# Nanobody design against a DUF3303 domain

The target was a DUF3303 domain-containing protein from the TACK group of archaea. Its site combined a helical face, a neighboring strand and nearby loops, mixing hydrophobic side chains with glutamates.

Target sequence: MRYVLITKPYGDPSRDEVVKAMGIAKRIVENPESAVPNAKLLFAYAGKAKPEFYTAWEASDPEGLAEEFLKFTPLGFHTELLPVESLDEWLARFI

Starting nanobody: QVQLQESGGGLVQAGGSLRLSCAASGNISLRLYAGWYRQAPGKEREFVAAIDSDDSTFYADSVKGRFTISRDNAKNTVYLQMNSLKPEDTAVYYCASNLGLYWGQGTQVTVSS

Co-folded model of the target and the binder:
């Protein structure tokens, strides 16, 4: 099953909170299998116009994936987890 | 299949109060994380409040000091106490578990001037 996670601020995080959030994001990008066991990072991008970032995952344990991203909430960033499918799969249901 | 069920929405005058509830059934637990989100007509869904496993609470700036999130683990239920309501608080309010892995159907809150 595939998921897109969108992480963005819900307030004005302090400099220290931003630095800690960057540390979590760095661990995810550099060692995704250690950060979220039994999941595969498909892509990770940061917004250039907004202080947001986007990750996509193949995962059998979406609850474990969510638990890793809950670490951003105390730092002034919230994450929304979106179940997704490929556009090809979506189109096949209508053709 | 297990659902989250919101209740407590309604019509209220500005300055009034409402208390929202979100009950989880079946295998869904609100113990690790529960959140409230809202969506006004023509706007994107936005974060309102959350409570984590340590009972730490987090609020959007627009609701700090007016809204209070709380949880009753024995009832597997999360609450949102909304005080000093404003017309801009008008929205459908959604309960979410695990960052939106599970969503309720929403409850309408309408604040008239």
């Amino acid at each position: 099953m595939r998921y897109v996670l969108i992480t963005k601020p819900y307030g004005d995080p302090s400099r220290d909170e931003v630095v800690k959030a960057m540390g979590i994001a760095k661990r995810i990008v550099e060692n995704p299998e250690s950060a979220v066991p039994n999941a595969k990072l498909l892509f990770a991008y940061a917004g250039k116009a907004k202080p947001e970032f986007y990750t996509a995952w193949e995962a059998s344990d979406p609850e474990g994936l969510a638990e890793e991203f809950l670490k951003f909430t105390p730092l002034g960033f919230h994450t929304e987890l979106l179940p997704v499918e490929s556009l090809d799969e979506w189109l096949a249901r209508f053709i | 299949q297990v659902q989250l069920q919101e209740s407590g929405g309604g019509l209220v005058q500005a300055g009034g109060s409402l208390r929202l509830s979100c009950a989880a059934s079946g295998n869904i637990s609100l113990r690790l994380y529960a959140g409230w989100y809202r969506q006004a007509p023509g706007k994107e869904r936005e974060f309102v409040a959350a409570i984590d496993s340590d009972d730490s609470t987090f609020y959007a700036d627009s609701v700090k000091g007016r809204f209070t999130i709380s949880r009753d683990n024995a009832k597997n239920t999360v609450y949102l106490q909304m005080n000093s309501l404003k017309p801009e608080d008008t929205a459908v309010y959604y309960c979410a578990s695990n960052l939106g892995l599970y969503w309720g159907q929403g409850t309408q809150v309408t604040v008239s001037s």

All structures and outcomes here were computed rather than measured, so experiments might disagree. Numbering runs sequentially along each chain, with no antibody scheme. Mutations always refer to the binder, and each candidate was built on and compared with the best design so far, called the template.

## CDR2 and the base of CDR3

Phe58Tyr + Asn98Val + Gly100Thr gave a predicted gain over the start and became the template. Tyr58 kept the phenylalanine's contacts with target Tyr10, Thr73 and Pro74, while Val98 settled against target Glu63. Where glycine had made little contact, Thr100 packed on target Glu80 and hydrogen-bonded to the Leu81 backbone. Binder Leu99 lost its own backbone bond to that leucine, but binder Tyr37 gained a hydrogen bond to target His78. No mutation could be credited alone.

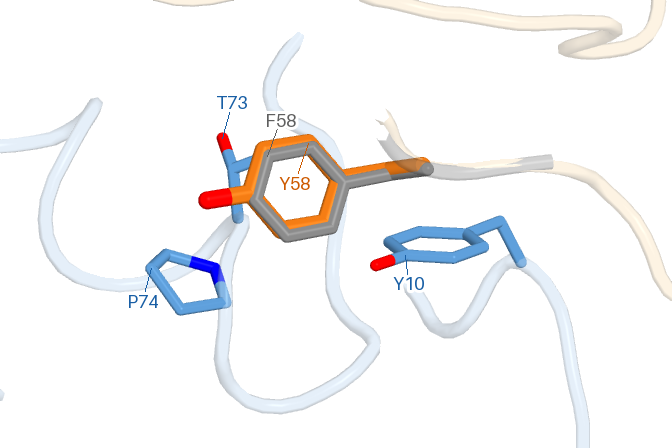
Phe58Tyr near target Tyr10, Thr73 and Pro74, with the old side chain gray, the new one orange and target residues blue. These views use one predicted model apiece and draw its polar contacts as dashes; the discussion ignores those that don't recur across predictions.

Tyr59Phe reinforced the modelled interaction and was carried forward. Both rings only grazed target Tyr10, so the contacts did not explain why removing the hydroxyl helped.

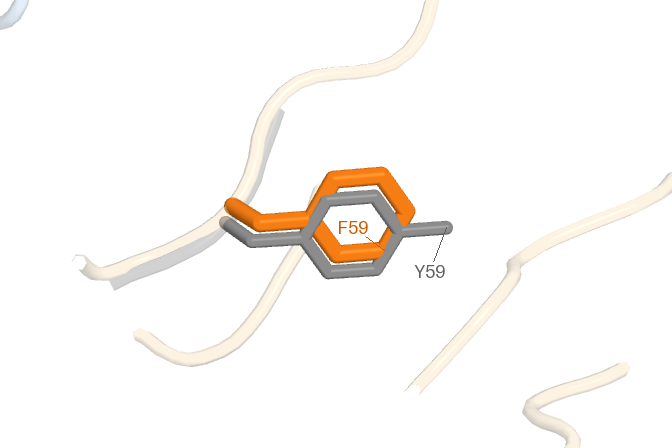
Tyr59Phe, with no target residue close enough to draw.

Val98His came out about level with the template in the prediction and was not adopted. Histidine lay against target Glu63 as valine had, suggesting some tolerance for a larger, more polar residue here.

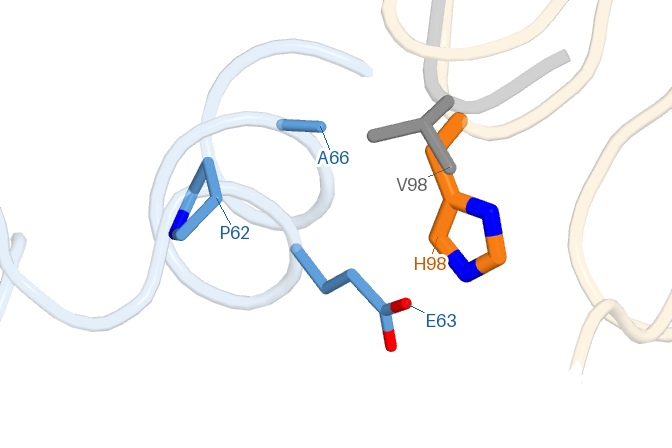
Val98His beside target Pro62, Glu63 and Ala66.

## CDR3 along the target strand

Tyr58Phe + Leu99Ala + Thr100Ser sharply weakened predicted binding. Leu99 had bridged the target's helix (Ala66, Leu70) and strand (Thr79, Leu81), whereas alanine reached only the helix. Ser100 still bonded to the strand backbone and Phe58 kept its partners, making lost hydrophobic packing the likeliest cause, although binder Tyr37 also lost its hydrogen bond.

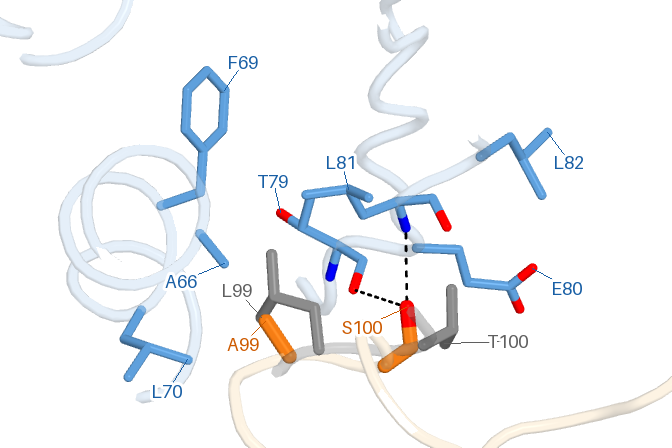
Leu99Ala + Thr100Ser among target Ala66, Leu70, Thr79, Glu80 and Leu81.

With Thr100His, the modelled complex seemed much more loosely bound. The hydrogen bond moved from the backbone of target Leu81 to that of Thr79, while binder Leu99 and Leu101 lost contact with target Leu81 and Pro83, respectively. The bulky ring probably disturbed how the loop sat.

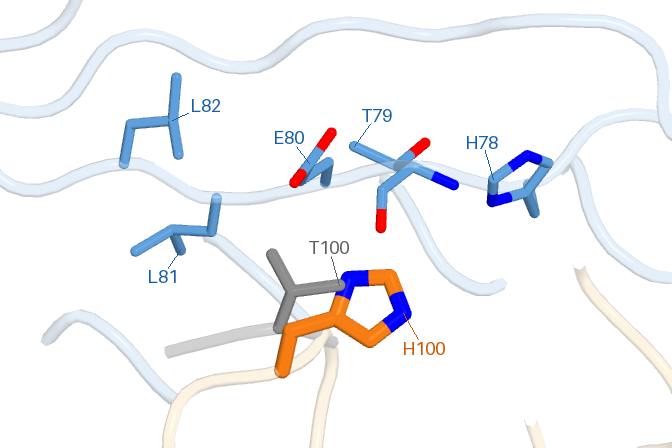
Thr100His along target His78 through Leu82.

## The helix and the Pro74 corner

Leu32Lys + Asp52Ile + Tyr58Gly + Phe59Tyr was a predicted gain and became the template. Lys32 formed a salt bridge with target Glu67, which leucine had only brushed. Asp52 had lacked a steady partner, but Ile52 packed on target Thr73 and Pro74, and binder Ser56 also reached Pro74. These contacts plausibly outweighed the packing surrendered with the Tyr58 ring. Position 59, back to tyrosine, stayed peripheral.

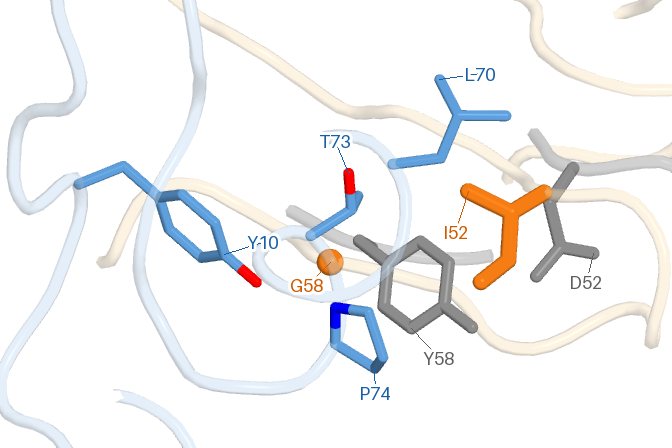
Tyr58Gly + Asp52Ile near target Tyr10, Leu70, Thr73 and Pro74.

Ser56His + Val98Thr + Leu101Arg undermined the computed interaction. His56 stayed on target Pro74, and Thr98 added a hydrogen bond to target Glu63. Leu101, however, had covered target Pro62, Leu81 and Pro83, and arginine retained only Leu81. A charged side chain probably suited that nonpolar patch poorly.

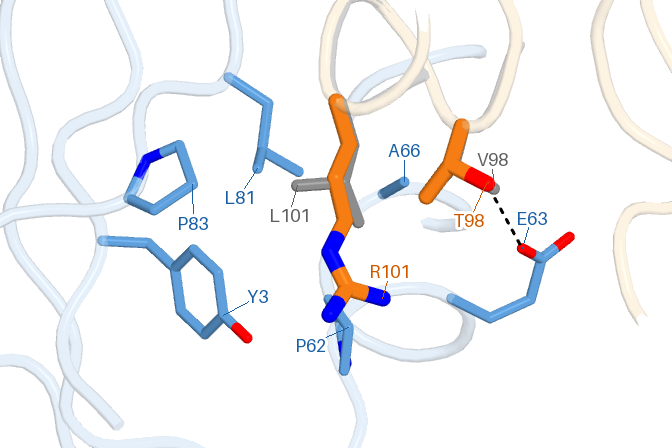
Leu101Arg + Val98Thr near target Pro62, Glu63, Leu81 and Pro83.

Against the template, Tyr33Gly + Ile52Phe + Leu99Ile + Thr100Val was predicted to be far worse. No reliable pose emerged, so the new contacts were unknown. Chemically, the set removed the ring lying on target Leu70, reshaped two packing residues and eliminated the hydroxyl at 100.

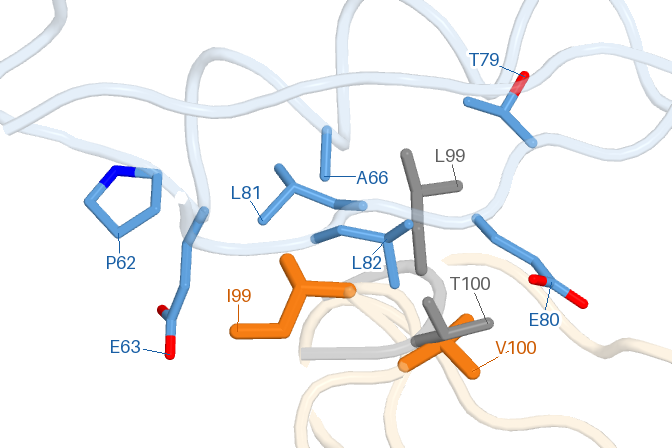
Leu99Ile + Thr100Val near target Ala66, Thr79, Glu80 and Leu81.

Lys32Ile + Ile52Leu + Tyr59Phe weakened predicted binding. Ile32 could not maintain the salt bridge to target Glu67, and Leu52 traded target Pro74 for Leu70. Phe59 had helped earlier and still scarcely met the target, which pointed toward the other two mutations.

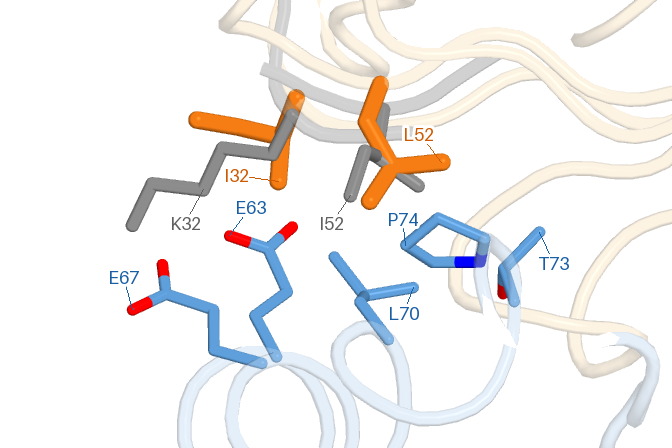
Ile52Leu + Lys32Ile near target Glu67, Leu70, Thr73 and Pro74.

## Around target Leu70

With Tyr33Leu + Ile52Thr + Leu99Tyr + Thr100Tyr, the complex seemed far looser in the model, which settled on no trustworthy arrangement. Two large rings may have crowded the space where Leu99 and Thr100 had met the target strand, but contacts could not confirm that.

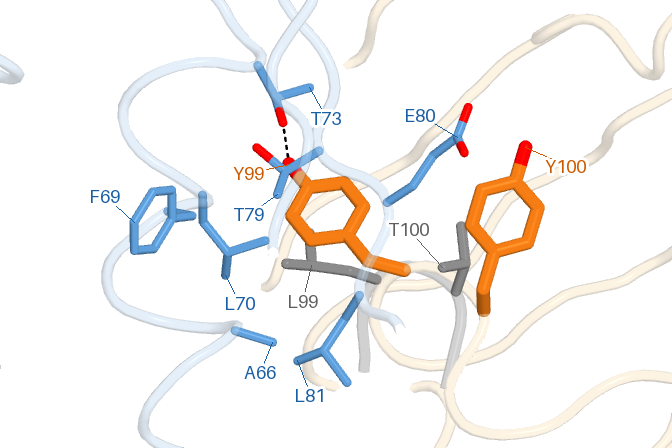
Leu99Tyr + Thr100Tyr near target Ala66, Leu70, Thr79 and Leu81.

Tyr33Val amounted to a predicted loss. Valine still touched target Leu70, and binder Ile52 now did too, but binder Leu99 no longer packed there. The larger tyrosine may have helped organize this hydrophobic cluster.

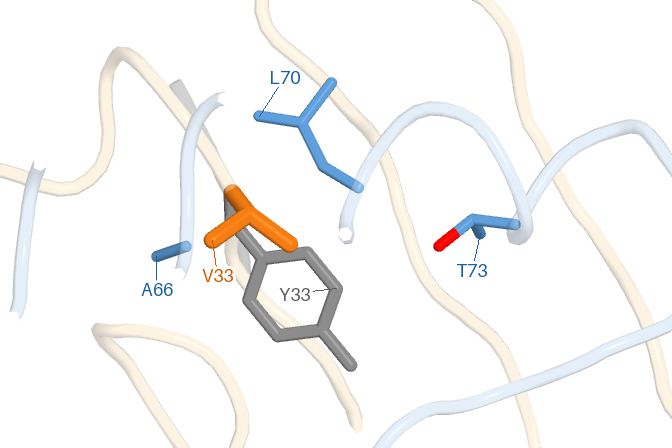
Tyr33Val beside target Ala66, Leu70 and Thr73.

Lys32Phe + Tyr33Phe + Leu99Lys + Leu101Phe severely undermined the computed interaction and left the pose uncertain. Removing the positive partner of target Glu67 and putting a charge at the hydrophobic position 99 were both plausible liabilities.

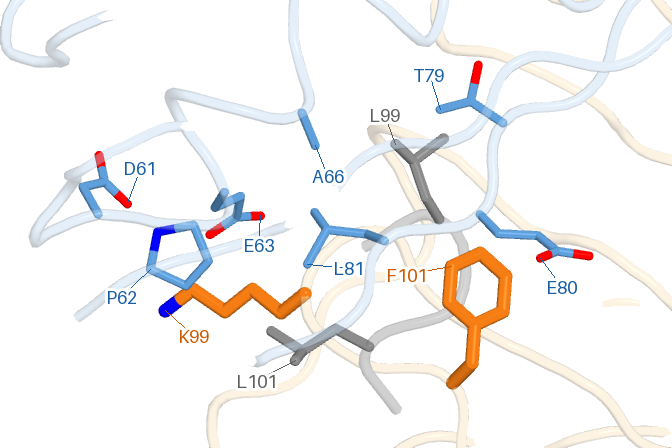
Leu99Lys + Leu101Phe laid onto the earlier design's pose, near target Pro62, Ala66, Thr79 and Leu81.

Tyr33Phe + Ile52Ala + Val98Tyr fell far behind the template in the prediction. Phe33 kept target Leu70 and added Thr73, while Tyr98 kept target Glu63 and added Ala66. Ala52, though, lost isoleucine's hold on target Thr73 and Pro74, and binder Ser56 and Leu101 left Pro74 and Pro83, respectively. The added aromatic contacts apparently did not compensate.

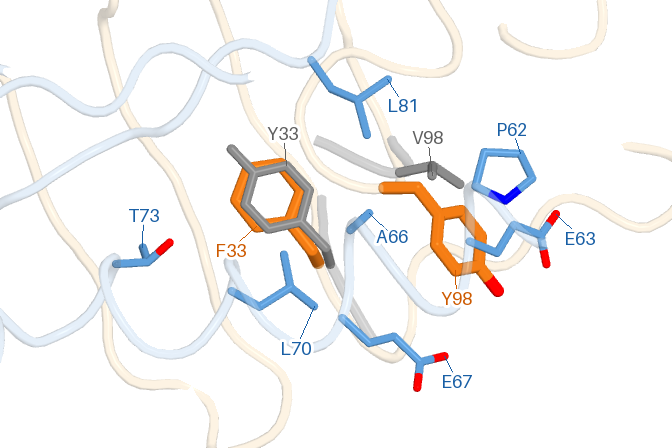
Val98Tyr + Tyr33Phe near target Glu63, Ala66, Leu70 and Thr73.

## Across helix, strand and loop

Thr57Tyr + Leu99Trp + Thr100Val + Leu101Tyr greatly weakened predicted binding. Trp99 abandoned target Ala66, Leu70 and Thr79, resting on Pro62 and Leu81, while Tyr101 kept only target Pro83. Val100 lost the hydrogen bond to the strand, and position 57 remained marginal. The larger rings seemed to displace CDR3, and a new salt bridge from binder Lys32 to target Glu63 did not rescue it.

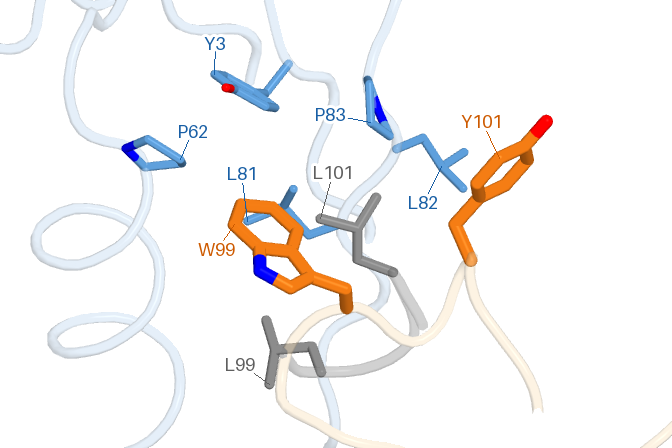
Leu99Trp + Leu101Tyr near target Pro62, Leu81 and Pro83, with the old binder laid onto the new pose.

With Lys32Arg + Ser56Ala + Thr57Val + Thr100Gln, the modelled complex appeared much less tightly bound. Arg32 paired with target Glu63 as well as Glu67, Ala56 stayed on target Pro74, and Val57 made little contact. Gln100 lost the strand hydrogen bond and both flanking binder leucines shed contacts, making position 100 the main suspect.

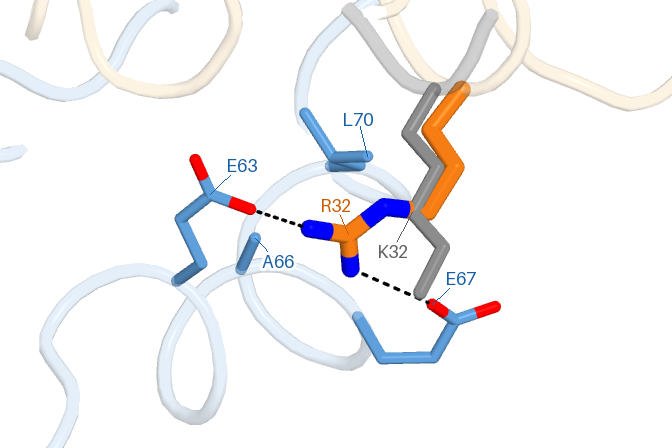
Lys32Arg near target Glu63, Ala66, Glu67 and Leu70.

Ile52Tyr produced a large predicted loss. Tyrosine hydrogen-bonded to target Thr73 and reached Leu70, but gave up Pro74. Binder Ser56 also left that proline, and binder Tyr37 separated from target His78. The ring probably shifted the binder enough to cost more than its hydrogen bond returned.

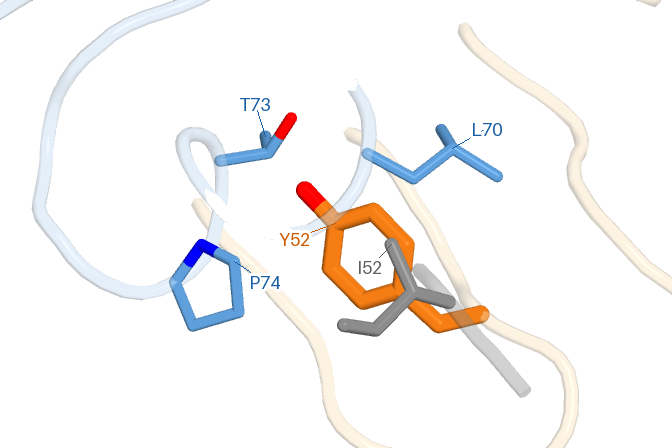
Ile52Tyr beside target Leu70, Thr73 and Pro74.

Ile52Thr + Leu99Asn + Thr100Asn strongly undermined the modelled interaction. The asparagines bonded to the backbone of target Ala66 and Thr79, but Asn99 lacked leucine's packing on target Leu70 and Leu81, and Asn100 lost the bond to Leu81. Thr52 kept target Thr73 without Pro74. Polar contacts seemed a poor substitute for nonpolar ones here.

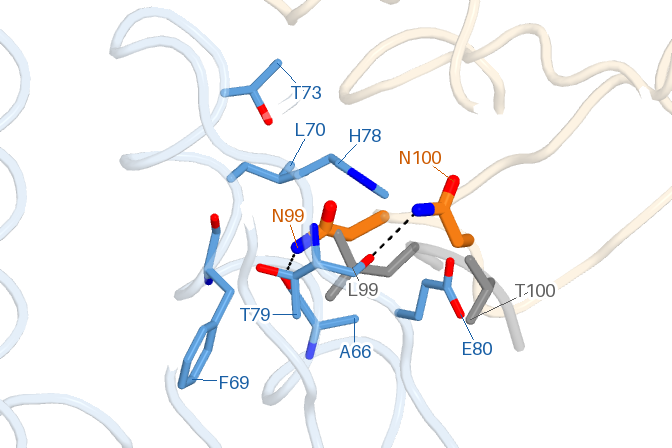
Leu99Asn + Thr100Asn near target Ala66, Leu70, Thr79 and Glu80.

Ser56Arg + Thr57Ser + Val98Pro + Thr100Val was computed to be far worse than the template. Arg56 stayed on target Pro74, while Ser57 lost an already faint contact. Pro98 left target Glu63, and Val100 had no steady partner. Proline's backbone constraint and the missing hydroxyl may together have pulled CDR3 off the strand.

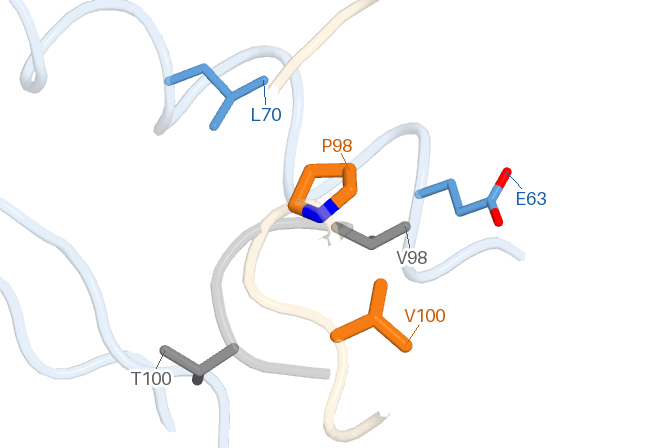
Thr100Val + Val98Pro with target Glu63 and Leu70, the old binder laid onto the new pose.

## What the predictions favored

The best design was the sixth candidate, which differed from the start by Leu32Lys + Asp52Ile + Tyr58Gly + Asn98Val + Gly100Thr. It was predicted to bind far better than the start, with a confidently modelled interface.

Final sequence: QVQLQESGGGLVQAGGSLRLSCAASGNISLRKYAGWYRQAPGKEREFVAAIISDDSTGYADSVKGRFTISRDNAKNTVYLQMNSLKPEDTAVYYCASVLTLYWGQGTQVTVSS

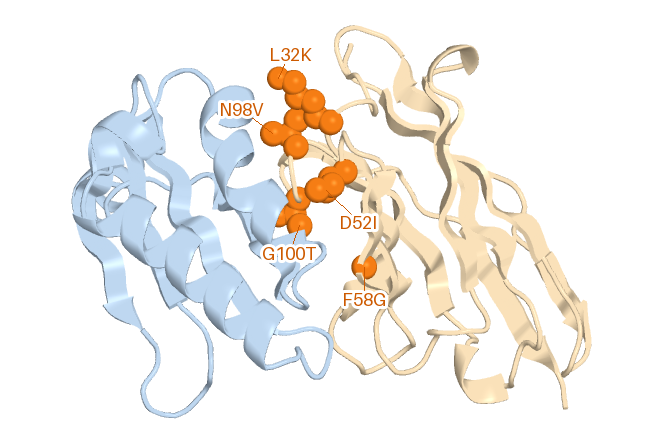
The final complex, with the target pale blue, the binder pale orange and side chains that differ from the start as orange spheres.

The predictions favored a CDR3 with Leu99 bridging the target's helix and strand, a compact Thr100 bonding to the target Leu81 backbone, and Leu101 covering target Pro62, Leu81 and Pro83. Around that core, they favored lysine at 32 opposite target Glu67, tyrosine at 33 on target Leu70, and isoleucine at 52 on target Thr73 and Pro74. Framework Tyr37 and Phe47 supplied aromatic contacts with target His78, and position 98 accepted valine or histidine.

Single mutations argued most directly against histidine at 100, tyrosine at 52 and valine at 33. Replacing either CDR3 leucine also looked unfavorable, though that only ever happened alongside other mutations. Extra hydrogen bonds or salt bridges were not worth having in these models when they came at the expense of hydrophobic packing.